# Nanobody replacements against a Flavobacterium DUF4406 protein

A phenylalanine at the end of a helix marked this site on the target, a DUF4406 domain-containing protein from Flavobacterium. The starting nanobody surrounded its ring with residues from CDR1, CDR2 and the framework. All structures and outcomes here were computed, and none was tested experimentally.

Target sequence: MAKRKIYIAGKITGLTQNEVQLKFSNAEFELEKIGFNVVNPVKVVNDWQTTWDEAMKKCLRALKECDAIILLPCWVDSKGAKFERLFAEAFDIPIFYYTNKALYVLESLTQKNS

Starting nanobody: QVQLVETGGGLVQAGGSLRLSCVASGGTDDILAMGWFRQAPGKERDFVAGIILRFDVTYYQDSVKGRFTISRDNAKNTVYLQMNSLKPEDTAVYYCKATLYLLGSRKGKFAVWGRGTLVTVSS

Structure prediction before any mutation:
């Protein structure tokens, strides 16, 4: 069955707004090309002055509506992305790591059902 | 060492209700998430419902949404699963799971399971 909605997780804190937007937008564009509806946490929160707890609550509410999570390579340096990965693991939401191999696998899954 | 004990299983007719309890003991300060899984005879263990304790964020398998409710009692280190409108396909052994964050991020996925409690829903 094709995956419909995918959540992007990665580092936001400690990066400039332009760096964050470019990184997440590039990943979003690639995933949309292969047929996913993408949930971009930069767009979900859209308030740089909110507390970490409030931002995380919004992100988890968005993630719980997704069919999968994909972790950008920078996730290992992100408290938020680590927590989102833990959420997915704890509740059996499929986890992918953003690599060319993962994109190939995800693309074949969407094409296999179309 | 965290231990989980499930109670509340039993036999119930279709359309009935049961409430499962999972009591956590021993070193519970590191529990980040608790949840319920179930295993029907001859099938794999499947996720049912879970809760992130820090934020009270809940998550449900689609087949139980609107019928099952997960909740907790912090004073008793207890998580509940209220099961309403039960169907024969809900028949399974129900397991409580706790996800712990022990010894820093390098062991960030340590799970503890209960022994399970049998729920049988007759038609």
């Amino acid at each position: 069955m094709a995956k419909r909605k995918i959540y992007i997780a990665g580092k936001i804190t400690g990066l400039t707004q332009n760096e964050v937007q470019l990184k997440f937008s590039n990943a979003e564009f690639e995933l949309e090309k292969i047929g996913f509806n993408v949930v971009n946490p930069v767009k979900v929160v859209n308030d740089w002055q909110t507390t970490w707890d409030e931002a995380m609550k919004k992100c988890l509410r968005a993630l719980k509506e997704c069919d999968a999570i994909i972790l950008l390579p920078c996730w290992v340096d992100s408290k938020g992305a680590k927590f989102e990965r833990l959420f997915a693991e704890a509740f059996d939401i499929p986890i992918f790591y953003y690599t060319n191999k993962a994109l190939y696998v995800l693309e074949s899954l969407t094409q296999k059902n179309s | 060492q965290v231990q989980l004990v499930e109670t509340g299983g039993g036999l119930v007719q279709a359309g009935g209700s049961l409430r499962l309890s999972c009591v956590a003991s021993g070193g519970t300060d590191d529990i980040l998430a608790m949840g319920w899984f179930r295993q029907a005879p001859g099938k794999e263990r499947d996720f049912v419902a879970g809760i992130i304790l820090r934020f009270d964020v809940t998550y449900y398998q689609d087949s139980v949404k609107g019928r099952f409710t997960i909740s907790r009692d912090n004073a008793k280190n207890t998580v509940y699963l209220q099961m309403n409108s039960l169907k024969p396909e809900d028949t399974a052994v129900y397991y409580c799971k706790a996800t712990l964050y022990l010894l820093g991020s390098r062991k960030g996925k340590f799970a503890v399971w209960g022994r399970g409690t049998l729920v049988t829903v007759s038609s």

Numbering is sequential along each chain and follows no antibody scheme.

## Trial 1: Lys109 to Tyr

The binder's Lys109, in CDR3, lay against target Glu89. Engineered into the starting design, tyrosine was predicted to tighten binding, and this variant became the running best. Tyr109 kept that contact and added target Leu86, probably because a broad ring covered more nonpolar surface than a flexible chain.

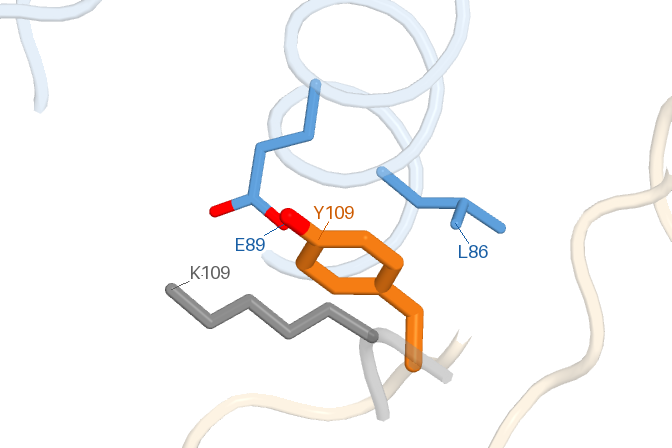
Lys109 to Tyr beside target Leu86 and Glu89, with the old side chain gray, the new one orange and target residues blue. Each close-up shows one of several predicted models, with close polar atoms joined by dashes; only those that persist from model to model count as bonds in the text.

## Trial 2: Lys107 to Phe

Lys107 in CDR3 made a backbone hydrogen bond to target Arg85. With phenylalanine, the predicted interface was about as good as that of the running best, which stayed unchanged. Phe107 kept the bond and reached target Trp75 and Val76, while binder Tyr109 bonded to the backbone of target Lys82. Why these additions brought no benefit was unclear.

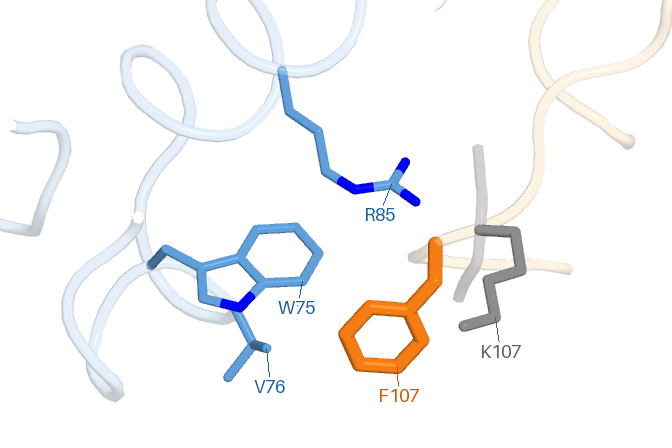
Lys107 to Phe beside target Trp75, Val76 and Arg85.

## Trial 3: Gly50 to Phe, Ile52 to Leu, Phe55 to Trp

In CDR2, Gly50 grazed target Phe91, Ile52 met target Phe83, Phe87 and Phe91, and Phe55 rested on target Asp53, Met56, Lys57, Leu60 and Phe83. The replacements made the nanobody bind far worse in the prediction and were dropped. No reliable binding arrangement emerged. Added bulk at position 50 or 55 may have crowded the interface.

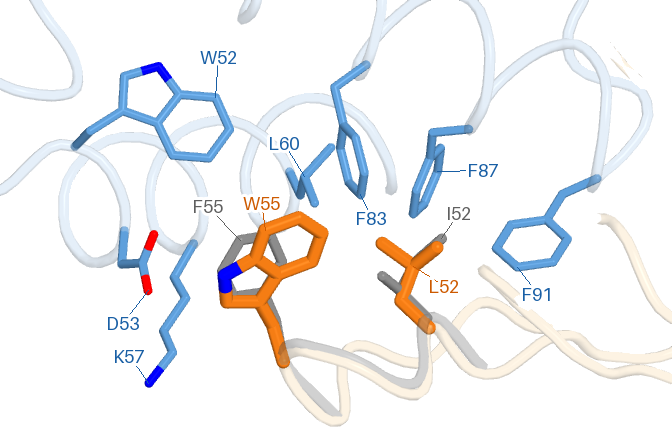
Phe55 to Trp and Ile52 to Leu, overlaid on the earlier pose near target Trp52, Leu60, Phe83 and Phe87.

## Trial 4: Gly50 to Asp

Binder Gly50, in faint contact with target Phe91, was replaced alone. Modeling suggested that aspartate greatly loosened binding, so glycine stayed. The variant could not be placed confidently on the target. There may have been little room for a side chain, and burying a charge beside an aromatic ring is generally costly.

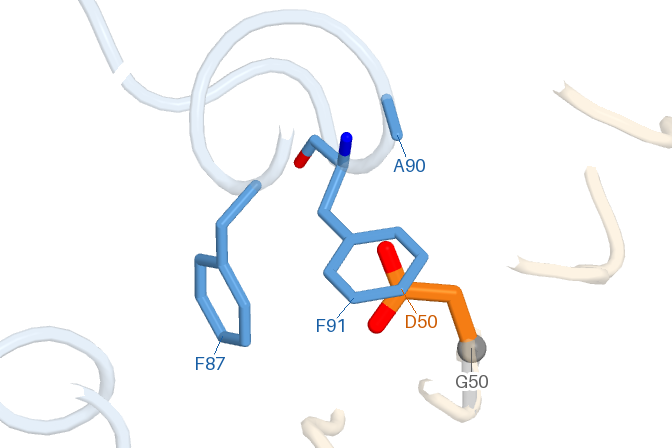
Gly50 to Asp, overlaid on the earlier pose near target Phe87, Ala90 and Phe91.

## Trial 5: Met34 to Arg, Ile52 to Leu, Lys107 to Phe

Met34 in CDR1 brushed target Phe91, binder Ile52 touched the three target phenylalanines, and binder Lys107 bonded to target Arg85. Together, the replacements were expected to leave the nanobody binding more tightly, and all three entered the running best.

Arg34 remained peripheral, Leu52 met target Leu60, Leu86 and Phe87, and Phe107 added target Trp75, Val76 and Lys82. Nearby, binder Arg54 gained target Phe83, and binder Phe55 gained target Trp52. Leucine's different branching may have seated CDR2 better, although its effect was not isolated.

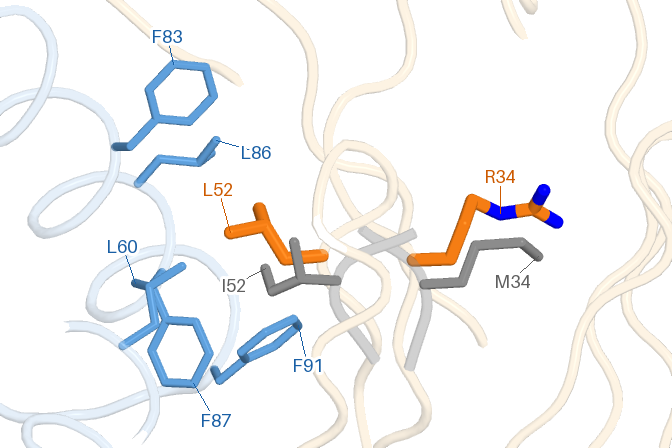
Ile52 to Leu and Met34 to Arg with target Leu60, Leu86, Phe87 and Phe91.

## Trial 6: Asp29 to Phe, Leu100 to Val

Neither Asp29 in CDR1 nor Leu100 in CDR3 touched the target consistently. The pair seemed neutral for predicted binding and was not kept. The new side chains also lacked stable contacts. Elsewhere, binder Arg54 left target Phe83, binder Thr99 left target Ala90, and binder Phe107 lost its bond to target Arg85, suggesting that these contacts were dispensable.

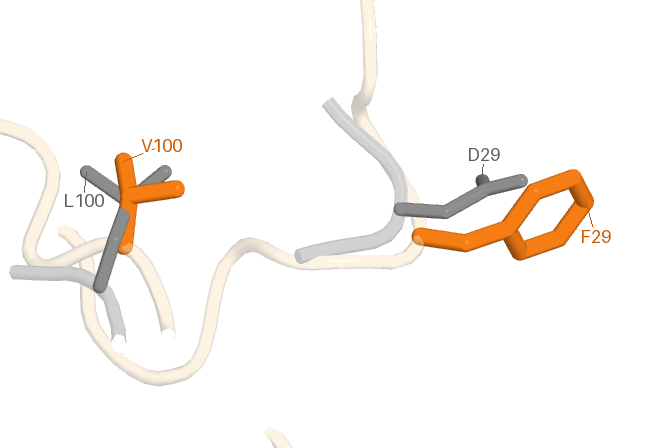
Asp29 to Phe and Leu100 to Val, with no target residue close enough to draw.

## Trial 7: Arg34 to His, Phe55 to Val, Val57 to Ser

Binder Arg34 skimmed target Phe91. In CDR2, Phe55 covered the patch around target Met56, and Val57 touched target Leu60 and Phe87. Built into the running best, the replacements sharply loosened predicted binding and were discarded. The complex had no dependable geometry. Shrinking Phe55 and making position 57 polar plausibly removed important hydrophobic packing.

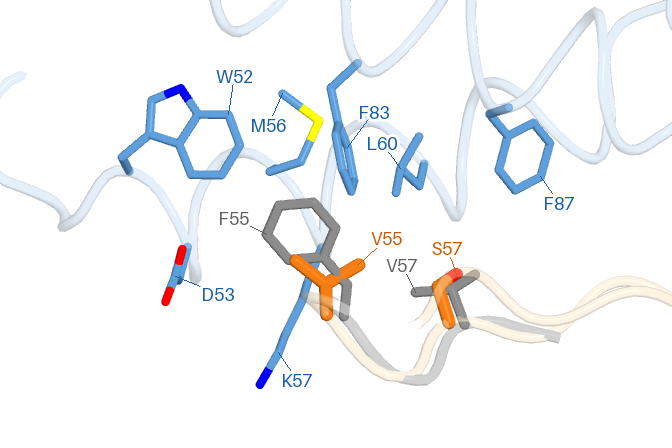
Phe55 to Val and Val57 to Ser with target Trp52, Met56, Leu60, Phe83 and Phe87.

## Trial 8: Arg54 to Lys, Tyr59 to Phe, Arg106 to Lys

In CDR2, Arg54 formed a salt bridge with target Asp53, and Tyr59 lay against target Lys64, Phe87, Phe91 and Ile93. Arg106 in CDR3 sat near the like charge of target Lys82. The predicted interface was far worse than that of the running best, which was retained. No convincing pose remained to explain why. Although conservative, the replacements removed a hydroxyl and two guanidinium groups, any of which could have mattered.

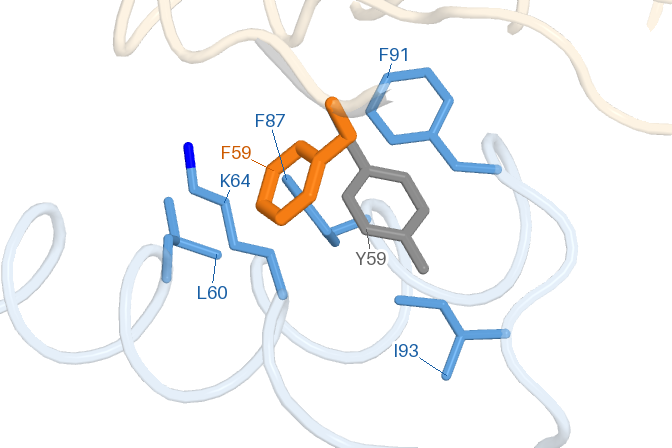
Tyr59 to Phe, overlaid on the earlier pose near target Lys64, Phe87, Phe91 and Ile93.

## Trial 9: Gly50 to Pro, Leu52 to Gln, Phe107 to Leu

Binder Gly50 bordered target Phe91, binder Leu52 met target Leu60, Leu86 and Phe87, and binder Phe107 leaned on target Trp75, Val76 and Lys82. The combination made computed binding much worse and was set aside. The nanobody's placement became uncertain. Proline may have strained the backbone, or polar glutamine may have suited the greasy patch poorly.

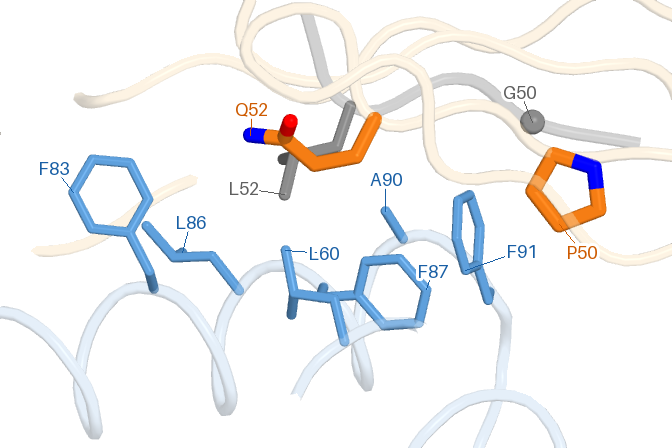
Leu52 to Gln and Gly50 to Pro with target Leu60, Leu86, Phe87 and Phe91.

## Trial 10: Asp29 to Phe, Thr99 to Asn

Binder Asp29 had no regular target partner, while Thr99 in CDR3 touched target Ala90. The modeled complex suggested far looser binding, and neither replacement was kept.

Phe29 found no stable contact, and Asn99 met target Leu86 and Ala90. Binder Lys97 lost its hydrogen bond to the backbone of target Ala90, and binder Phe107 left target Trp75 and Val76. These shifts did not readily explain so large a decline.

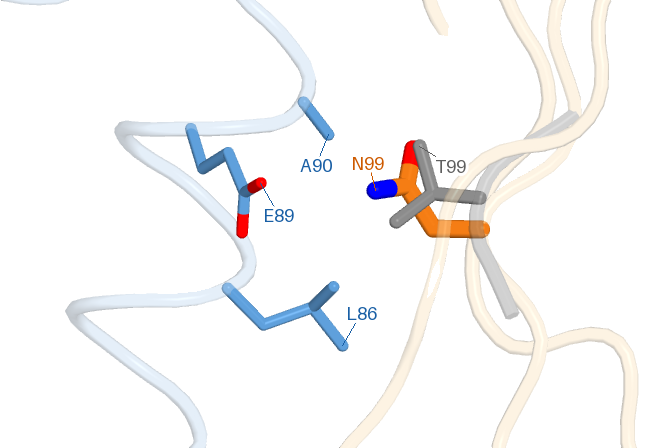
Thr99 to Asn beside target Leu86, Glu89 and Ala90.

## Trial 11: Arg54 to His

Binder Arg54 paired with target Asp53, touched target Phe83 and lay near the positive target Lys79. Histidine was expected to leave the nanobody binding less tightly, so arginine stayed. His54 still touched Phe83, but the salt bridge disappeared and binder Val57 lost target Phe87. Shorter and mostly uncharged, histidine probably could not reproduce arginine's pairing with the carboxylate.

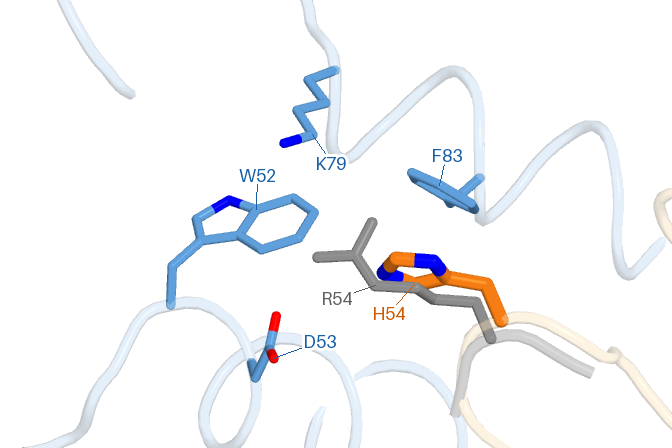
Arg54 to His beside target Trp52, Asp53, Lys79 and Phe83.

## Trial 12: Phe55 to Ser, Thr99 to Ala, Phe107 to Asn

Binder Phe55 sat on the patch around target Met56, binder Thr99 on target Ala90, and binder Phe107 on target Trp75, Val76 and Lys82. The set seemed to hurt predicted binding severely and was dropped. No trustworthy complex was obtained. Exchanging two aromatic rings for small polar groups probably sacrificed too much hydrophobic contact.

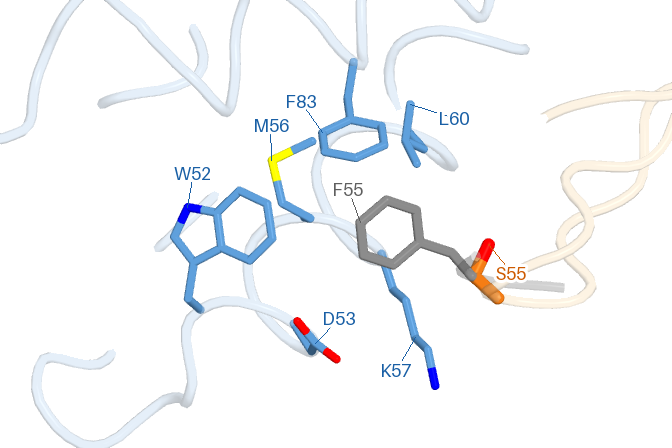
Phe55 to Ser, overlaid on the earlier pose near target Trp52, Met56, Leu60 and Phe83.

## Trial 13: Gly50 to Tyr, Arg54 to Gln, Tyr109 to Gly

Binder Gly50 just reached target Phe91, and binder Arg54 bridged to target Asp53. Binder Tyr109 covered target Leu86 and Glu89 and bonded to the backbone of target Lys82. Introduced into the running best, the replacements greatly loosened predicted binding and were rejected. The binding orientation was unresolved. Crowding at 50, lost charge at 54 and the missing ring at 109 were all plausible causes.

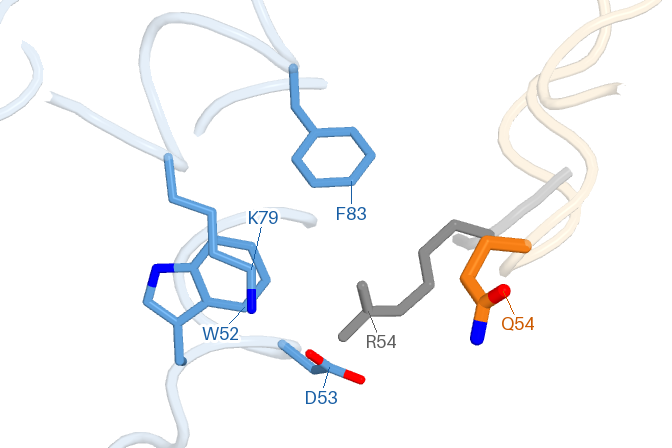
Arg54 to Gln, overlaid on the earlier pose near target Trp52, Asp53, Lys79 and Phe83.

## Trial 14: Thr58 to Ile, Tyr59 to Arg, Phe107 to Tyr

Thr58 in CDR2 made a backbone hydrogen bond to target Lys64. Neighboring Tyr59 touched target Lys64, Phe87, Phe91 and Ile93, and binder Phe107 met target Trp75, Val76 and Lys82. The predicted interface was worse than that of the running best, which stood.

Ile58 preserved the bond. Arg59 bonded to the backbones of target Lys64 and Phe91 but lost Phe87, and Tyr107 retained only Lys82. Binder Leu52 left target Leu60 and Leu86, and binder Lys97 lost its bond to target Ala90. The new hydrogen bonds apparently did not repay the lost packing.

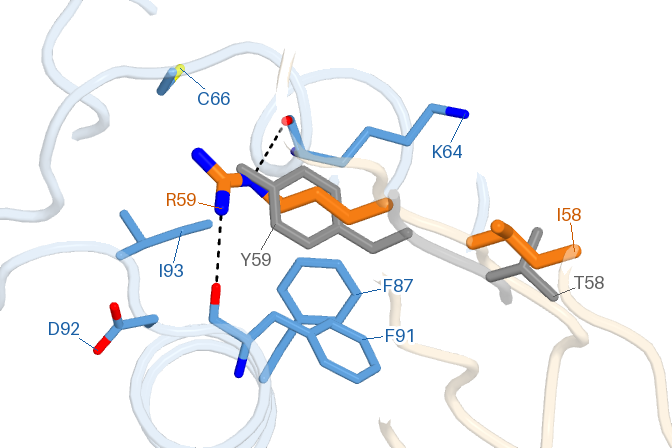
Tyr59 to Arg and Thr58 to Ile with target Lys64, Phe87, Phe91 and Ile93.

## Trial 15: Thr99 to Asn, Leu100 to Val

In CDR3, Thr99 rested on target Ala90, and Leu100 had no lasting contact. The pair made the nanobody bind better in the prediction and joined the running best.

Asn99 met target Leu86 instead, while Val100 remained without a partner. Binder Phe107 left target Trp75 and gained target Phe83 and Leu86, and binder Tyr109 bonded to target Arg85. Binder Arg54 and Lys97 lost their contacts with target Phe83 and Ala90, respectively. CDR3 may have settled more closely against the helix. Neither replacement had helped when paired with Asp29 to Phe, so context appeared to matter.

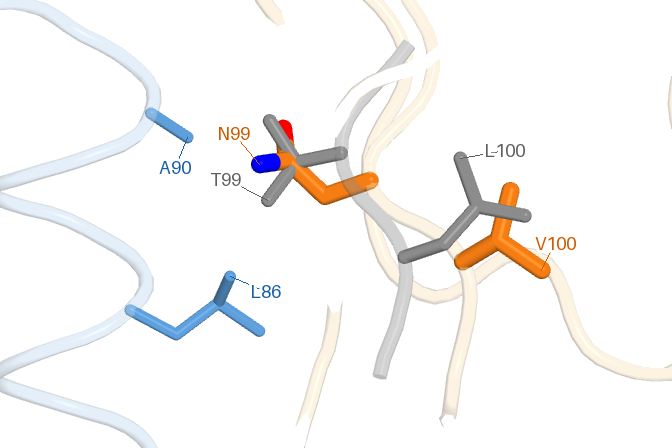
Thr99 to Asn and Leu100 to Val with target Leu86 and Ala90.

## Trial 16: Asp29 to Phe, Leu53 to Val, Thr58 to Glu

Asp29 in CDR1 and Leu53 in CDR2 lacked persistent contacts, while binder Thr58 bonded to target Lys64. The modeled complex suggested much looser binding, and the running best was retained.

Phe29 and Val53 found no partners, and Glu58 only grazed Lys64 despite their opposite charges. Binder Asn99 gained target Ala90, but binder Phe107 lost target Lys82, Phe83 and Leu86. The disturbance seemed to extend to CDR3, though no single replacement could be blamed.

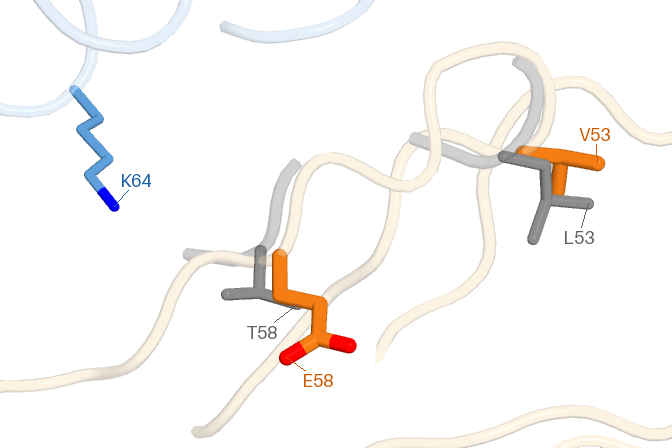
Thr58 to Glu and Leu53 to Val with target Lys64.

## The resulting design

The overall best came from trial 15 and carried Met34 to Arg, Ile52 to Leu, Thr99 to Asn, Leu100 to Val, Lys107 to Phe and Lys109 to Tyr. It was predicted to bind far better than the start, with a confidently modeled interface.

Final nanobody: QVQLVETGGGLVQAGGSLRLSCVASGGTDDILARGWFRQAPGKERDFVAGILLRFDVTYYQDSVKGRFTISRDNAKNTVYLQMNSLKPEDTAVYYCKANVYLLGSRFGYFAVWGRGTLVTVSS

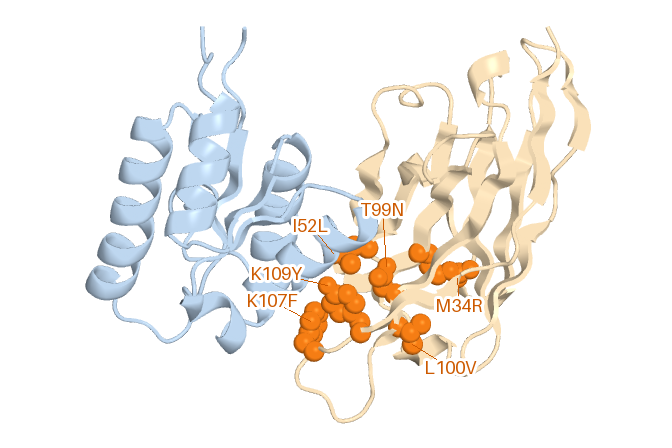
The whole final complex, with the target pale blue, the binder pale orange and side chains that differ from the start as orange spheres.

## What the predictions favored

The predictions favored hydrophobic coverage of the target's helices. In CDR2, this meant aliphatic Leu52 and Val57 against target Leu60 and Phe87, aromatic Phe55 near target Met56, and Tyr59 on target Phe91. Binder Arg54 supplied a long, positive side chain for target Asp53, and the backbone of binder Thr58 held target Lys64.

In CDR3, Tyr109 over target Leu86 and Glu89 was the only replacement shown to improve predicted binding alone. Binder Phe107 and Asn99 also converged on target Leu86, but were favored only within combinations.

The predictions disfavored losing the salt bridge at binder position 54, and every variant that replaced binder Gly50. Combinations that changed binder Phe55, Thr58 or Tyr59, or made position 52 or 57 polar, also fared poorly, although those effects were never separated.